Changes to a minibinder against a YceI family protein from Bacteroidota

Target sequence: MKNIFLIFTTLFLFSLSAGAQNFITKNGKISLFSKTDAENIDAVNNQAVSVINTQTGSVAFSVLVNGFLFKKALMQEHFNENYLESGKYPKATFKGSIVDMSKVDFKKDGSYNVTVTGDLNMHNVTNKVTVPAVIVVKGNSLSANTTFKVKLDDYKIAVPKVVENNISKTIELKVDCNYEAR

Starting binder sequence: SEELRRLRRIADALVKLYRELRDAKAKAGGETREELKKMRFETVAMWKRVYYLVNRVEEEEARQ

Here is the predicted structure of the unmutated complex.
Amino acid sequence: MKNIFLIFTTLFLFSLSAGAQNFITKNGKISLFSKTDAENIDAVNNQAVSVINTQTGSVAFSVLVNGFLFKKALMQEHFNENYLESGKYPKATFKGSIVDMSKVDFKKDGSYNVTVTGDLNMHNVTNKVTVPAVIVVKGNSLSANTTFKVKLDDYKIAVPKVVENNISKTIELKVDCNYEAR
Amino acid sequence: SEELRRLRRIADALVKLYRELRDAKAKAGGETREELKKMRFETVAMWKRVYYLVNRVEEEEARQ
């Protein structure tokens, strides 16, 4: 009890004294979008967990696949069963870093264009992605956003040939997160 | 309207078919399983077409 309390207090004070090293959200927004003549993917997840370490530039995400909400229940069921197979592979994760830390000053309010690279695991397949991101610093809070595309083939997501020409093979991901200092 | 009600019933029937095809696919193997998977994707394509018609009729009736 006493040792656990002291460790927790020390970590909190260290974060305050060094400036906020970790910025966290449990309500990160990830949107999926693909529009074709035959099928639309249009879904939002507002429960992504993400951490940015401003000293190291470390970036991590974790999200439950079955948390992507579609406007139509059939499309949500279809996506979970036939695209990401959320029953077998319940999470998508990202682990990477801001590669150009010199382009962002976390102690100065402003908007900064950075590059993030890391490993995206989706459908139990890991691929390295490199994406542009915008980090907005305002006081003790951060926001981050990015938009990028993934190919279904890169994550071993196969669609039957009978519908292949009517379904997009890429999905656009849009990430919008607001972080609080921890 | 009766047109909208019929289209919505058709959409509901397609959802039911989709789920019955899932249950049949889960118990099947080989070629039968692959054909059932194709039918599930085709059912979604048909469902999307029906839902397009629902939206068009709703818009038309709203302009009246």

All structures, and every verdict on whether a change strengthened, weakened or preserved binding, were computed rather than measured.

1. Judged against the starting design, which served as the first reference, Tyr51→Gln made no appreciable difference to predicted binding. Tyr51, in the binder's second helix, had rested against target Lys72 and hydrogen-bonded to it, whereas the shorter glutamine hardly reached it. That contact appeared dispensable, and the reference stayed as it was.

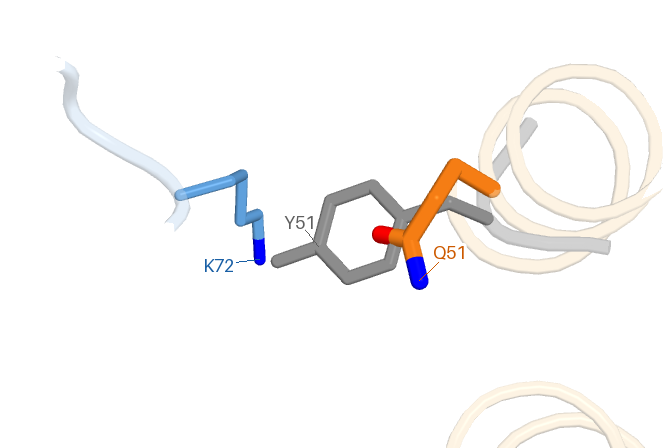
Tyr51→Gln beside target Lys72, with the old side chain gray, the new one orange and the target residue blue. Only one of the repeated predictions is pictured each time, with dashes for its possible hydrogen bonds; only those that persist from model to model count as bonds in the text.

2. Upon Tyr18→Trp + Trp47→Phe, the complex was predicted to form less readily. In the first helix, Tyr18 had lain against target Leu74, Glu77 and His78, with hydrogen bonds to His78 and Asn82. In the second, Trp47 had covered target Lys72, Leu74 and Met75. The variant could not be placed reliably and was dropped, with neither aromatic swap singled out as the cause.

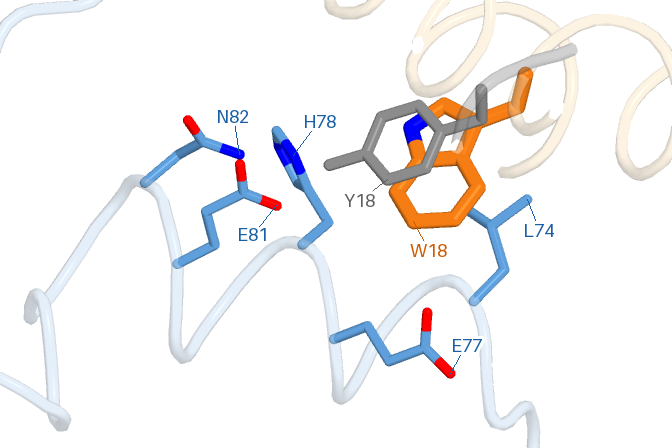
Tyr18→Trp among target Leu74, Glu77, His78, Glu81 and Asn82.

3. The modelled grip of the Arg19→Leu variant loosened. Arg19, in the first helix, had formed a salt bridge with target Glu77, which uncharged leucine cannot make. Losing that pairing was the likely cost, though no dependable structure emerged to confirm it. Arginine stayed.

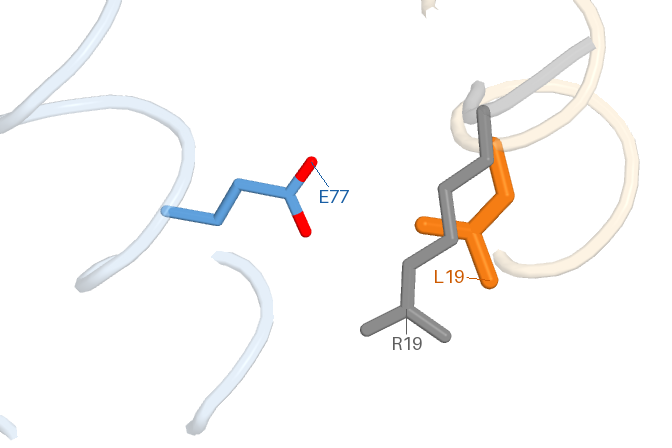
Arg19→Leu near target Glu77.

4. With Tyr18→Phe + Glu42→Lys + Lys48→Ala, the binder's affinity was expected to fall. Phenylalanine lacked the hydrogen-bonding hydroxyl of Tyr18, and Lys42 reversed a charge beside target Val162. Alanine removed the amine through which Lys48 had bonded to target Asn40 and the backbone of Thr36 and Asp37. The binding geometry was uncertain and the effects were inseparable, and all three changes were discarded.

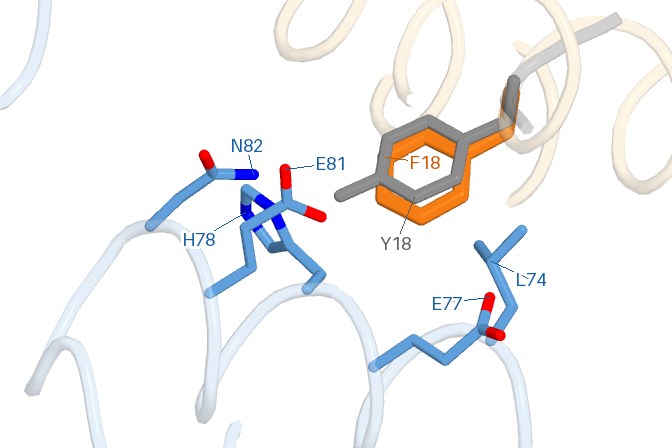
Tyr18→Phe with target Leu74, Glu77, His78, Glu81 and Asn82.

5. Relative to the reference, Glu42→Gln + Val44→Ala diminished predicted binding. On the second helix, Gln42 touched target Val163 as well as Val162, and Ala44 still met target His78. Binder Lys48, however, lost its hydrogen bonds to the target backbone. That loss, or alanine's smaller nonpolar surface, may have outweighed gains such as a salt bridge from binder Arg40 to target Glu77. The pair was not kept.

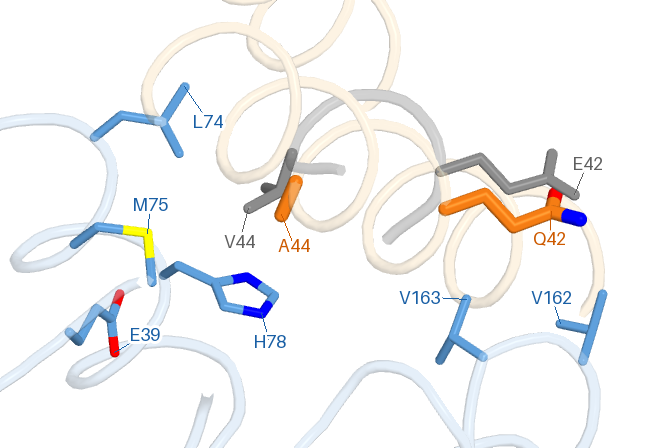
Val44→Ala + Glu42→Gln with target Met75, His78, Val162 and Val163.

6. Upon Arg40→Gln + Tyr51→Gln, the modelled complex formed far more readily. On the second helix, Arg40's salt bridge to target Glu81 gave way to hydrogen bonds from Gln40 to both Glu81 and Asn82. Binder Lys25 now paired with Glu81 and bonded to Asn82, while binder Tyr18 gained a hydrogen bond to Glu81. Because Tyr51→Gln alone had been neutral, position 40 probably drove the gain. A compact amide, able to donate and accept hydrogen bonds, may have suited this polar patch and left room for Lys25. This variant became the reference.

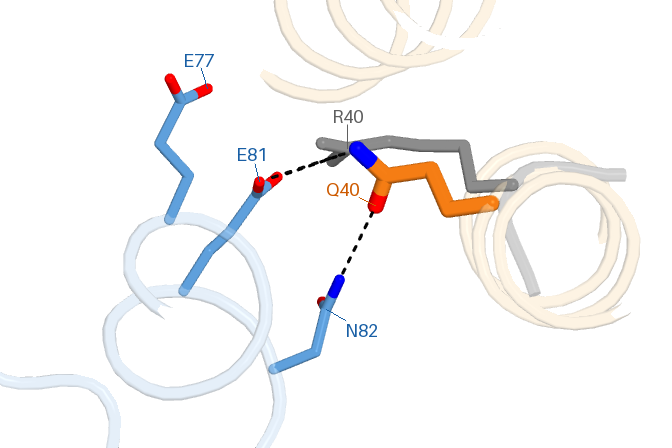
Arg40→Gln beside target Glu77, Glu81 and Asn82.

7. The predicted grip of the Tyr18→Trp variant tightened. Tryptophan gave up tyrosine's hydrogen bonds to target Glu81 and Asn82, but kept the one to His78 and spread across Leu74, Glu77, His78 and Glu81. The larger ring's coverage of the target helix apparently outweighed those losses and that of binder Gln40's bond to Glu81. The setback in round 2 may therefore have reflected the accompanying Phe47 or the earlier background. Trp18 was carried forward.

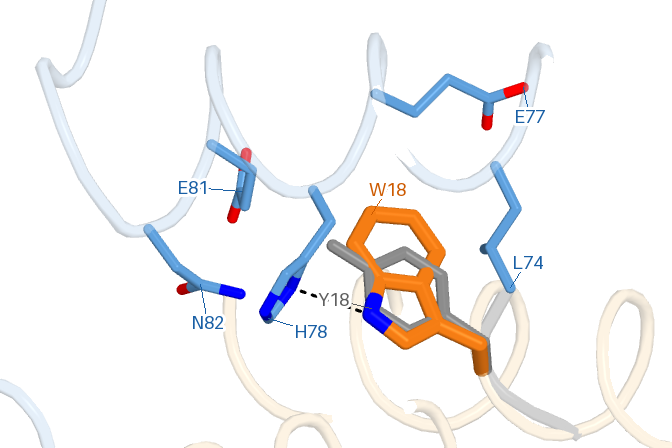
Tyr18→Trp against target Leu74, Glu77, His78, Glu81 and Asn82.

8. Once the binder carried Gln40→Phe + Ala45→Gly, its computed affinity fell sharply. Phenylalanine could not reproduce Gln40's hydrogen bond to target Asn82. Ala45 had only grazed target Ala38, but glycine's flexibility may have destabilized the second helix. Without a trustworthy bound structure, both explanations remained tentative. The reference stood.

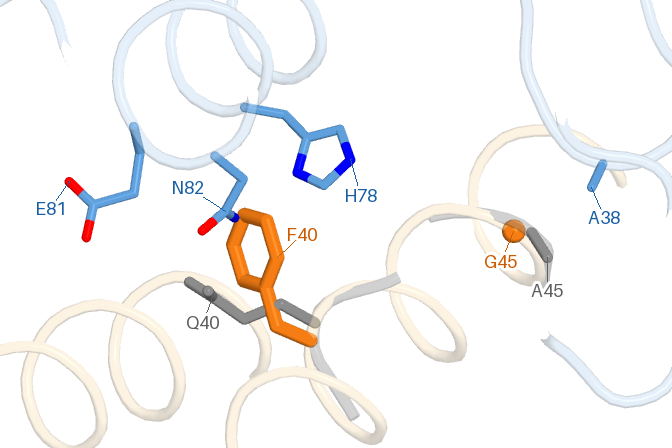
Gln40→Phe + Ala45→Gly overlaid on the reference pose, with target Ala38, His78, Glu81 and Asn82.

9. Compared with the reference, Arg22→Asn + Trp47→Met greatly diminished predicted binding. Arg22, in the first helix, had formed a salt bridge with target Glu77 and leaned on Glu81. Asparagine is short and neutral, and methionine lacks the broad ring that had covered target Lys72, Leu74 and Met75. Either loss could have mattered, but the variant's placement was unresolved. Neither change was kept.

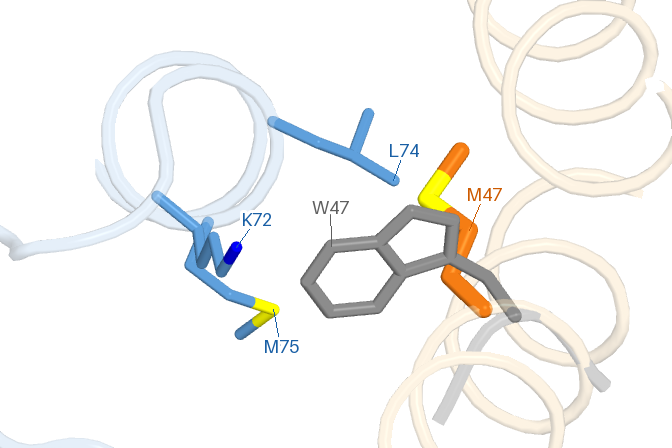
Trp47→Met overlaid on the reference pose, with target Lys72, Leu74 and Met75.

10. Upon Arg22→Lys + Lys38→Val, the complex was predicted to form about as readily. Lys22 still touched target Glu81 but made no salt bridge to Glu77. On the second helix, Val38 kept lysine's contact with target Pro160 and added Val162, while binder Gln51 gained a hydrogen bond to target Lys72. These gains may have offset the lost bridge. The reference was unchanged.

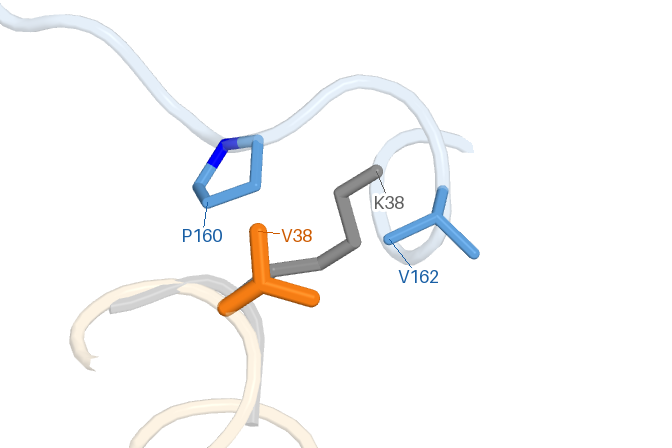
Lys38→Val beside target Pro160 and Val162.

11. The modelled grip of the Lys25→Leu + Lys48→Tyr variant loosened greatly. Lys25, in the first helix, had held target Glu81 and Asn82, whereas leucine found no lasting partner. Tyr48 exchanged lysine's hydrogen bonds to the target loop for packing against Glu39, Ile41, Asn166 and Ile167. The binder shifted, and its Trp18 lost the hydrogen bond to target His78. The missing charge at 25, the bulky ring at 48 or both may have displaced it. The pair was discarded.

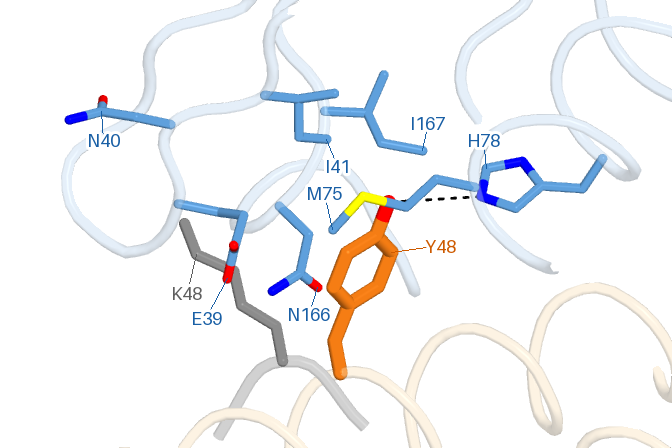
Lys48→Tyr among target Glu39, Asn40, Ile41, Asn166 and Ile167.

12. With Arg19→Gln, the binder's expected affinity fell. Glutamine scarcely reached target Glu77, and the salt bridge disappeared. Together with the leucine result, this suggested that polarity alone could not replace arginine's charge and reach. Arg19 was retained.

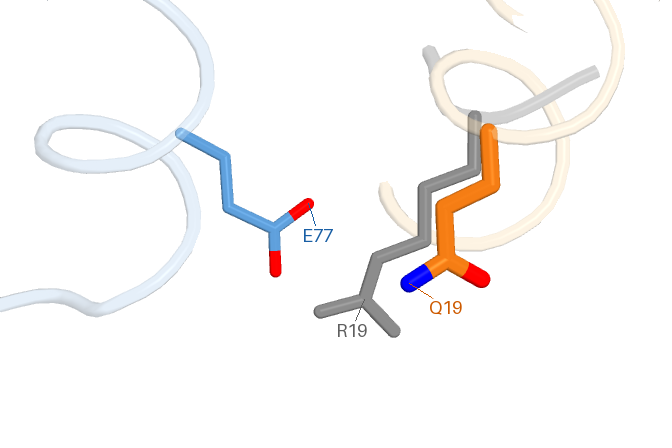
Arg19→Gln near target Glu77.

13. Judged against the reference, Lys37→Leu left predicted binding essentially unchanged. This second-helix position lost a hydrogen bond to the backbone of target Ala158, stayed against Pro160 and gained contact with Asn82. The trade of a polar bond for packing seemed roughly even, and the change was not adopted.

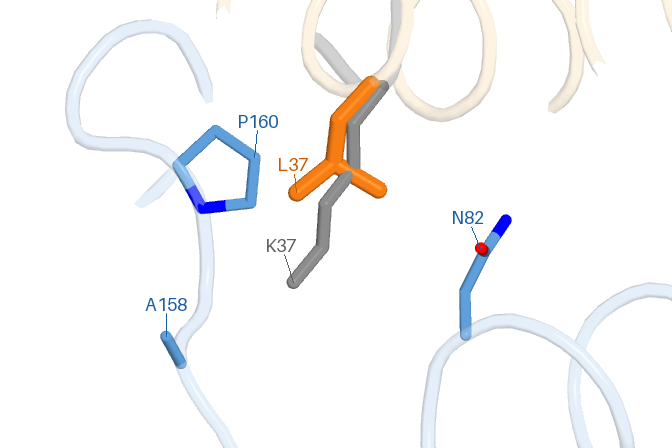
Lys37→Leu with target Asn82, Ala158 and Pro160.

14. Upon Arg19→Gln + Gln40→Met + Phe41→Asp, the computed complex formed far less readily. Phe41, on the second helix, had nestled among target His78, Asn82, Tyr83, Val159, Pro160 and Ile167. Burying aspartate's charge in this largely nonpolar pocket was probably costly. However, Gln19 had already been unfavorable alone, and Met40 lacked the amide that bonded to target Asn82. No credible bound arrangement emerged to apportion the loss, and the set was dropped.

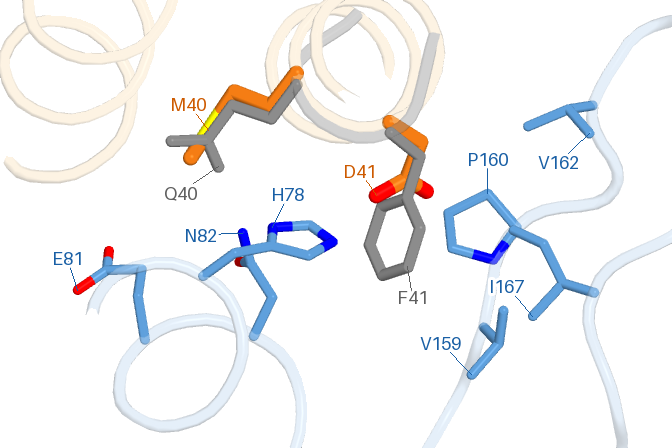
Phe41→Asp + Gln40→Met overlaid on the reference pose, with target His78, Asn82, Val159, Pro160 and Ile167.

15. The predicted grip of the Glu42→Ile + Trp47→Phe + Lys48→Leu variant tightened. Ile42 settled against target Val162, which glutamate had only brushed. Phe47 kept target Lys72 and Leu74 but released Met75. Leu48 traded lysine's hydrogen bonds for packing against target Thr36, Ile41 and Met75, and binder Arg49 gained a salt bridge to target Asp37. Better matching of nonpolar surfaces plausibly helped, with Leu48 perhaps covering what the smaller ring vacated, a support absent in round 2. No change was tested alone, and all three entered the reference.

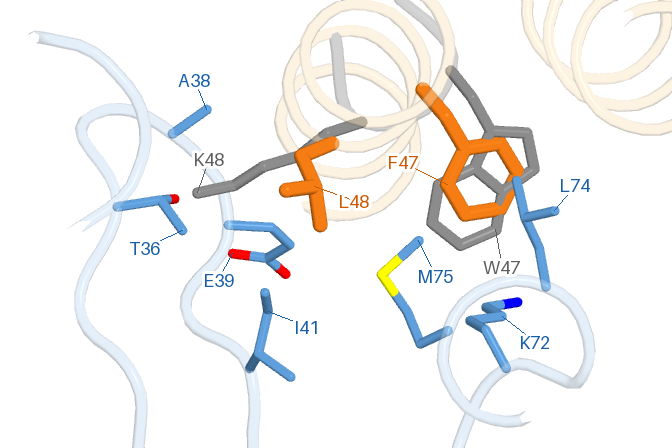
Lys48→Leu + Trp47→Phe with target Thr36, Ile41, Lys72, Leu74 and Met75.

16. When the binder carried Arg19→Lys + Phe47→Tyr + Leu48→Trp, its modelled affinity fell. Lys19 kept the positive charge but made only glancing contact with target Glu77. Tyr47 met the same residues as phenylalanine. Trp48 left target Thr36 and Ile41, lying instead across Ala38, Glu39, Asn40, Lys72 and Met75. The lost salt bridge, an oversized residue at 48 or both could explain the decline. The reference remained.

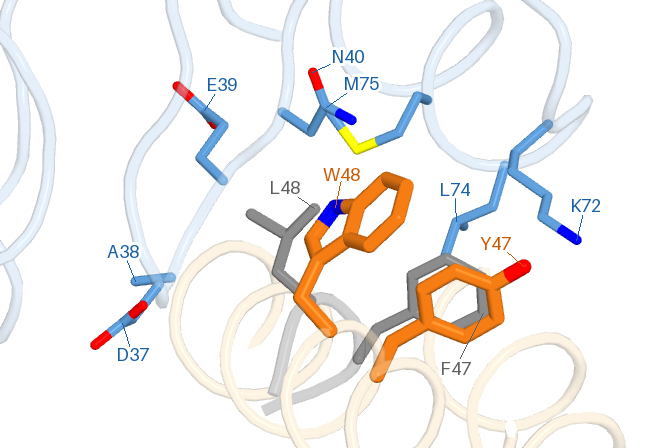
Leu48→Trp + Phe47→Tyr with target Ala38, Glu39, Asn40, Lys72, Leu74 and Met75.

17. Against the reference, Trp18→His + Arg19→Glu + Gln40→Ser greatly diminished predicted binding. His18 kept the hydrogen bond to target His78 but no longer covered Glu77 or Glu81. Glu19 put a negative charge near target Glu77, and the short Ser40 lost the bond to target Asn82. Repulsion and reduced contact probably compounded each other, and the changes were discarded.

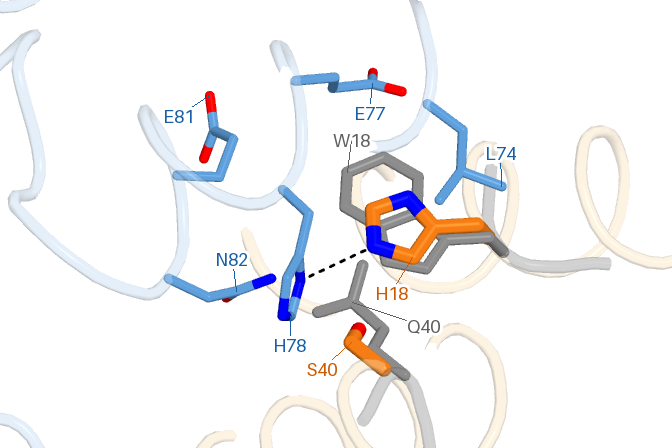
Trp18→His + Gln40→Ser with target Leu74, Glu77, His78, Glu81 and Asn82.

The best design came from round 15 and was predicted to bind far better than the start. It carried Tyr18→Trp + Arg40→Gln + Glu42→Ile + Trp47→Phe + Lys48→Leu + Tyr51→Gln.

Final binder sequence: SEELRRLRRIADALVKLWRELRDAKAKAGGETREELKKMQFITVAMFLRVQYLVNRVEEEEARQ

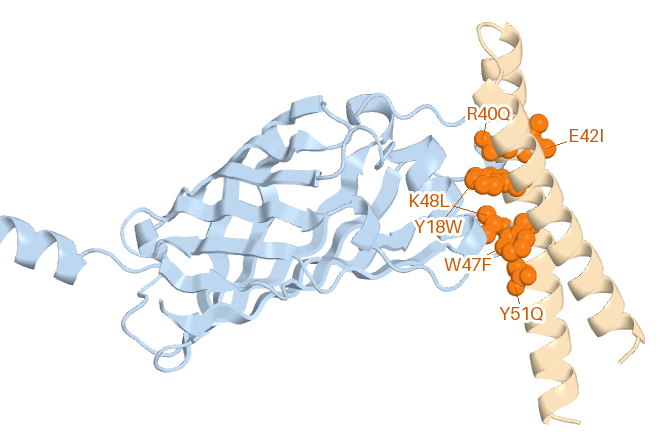
The final complex, with the target pale blue, the binder pale orange and side chains that differ from the start as orange spheres.

On the binder's first helix, the predictions favored a broad aromatic, Trp18, over target Leu74 and His78, with positive side chains at 19, 22 and 25 facing target Glu77 and Glu81. On the second, they favored an amide at 40 for target Asn82 and retention of Phe41 in the pocket by target Tyr83 and Pro160. They also favored nonpolar Ile42, Phe47 and Leu48 as a set, against target Val162, Leu74, Met75 and Ile41. Binder positions 37 and 51 appeared tolerant, as did 22 and 38 when changed together to lysine and valine.

The predictions argued most directly against replacing Arg19, since every variant lacking it fared worse. Evidence from combined changes also cautioned against a charge at 41, nonpolar or very short side chains at 40, large aromatics at 48 and glycine within the second helix.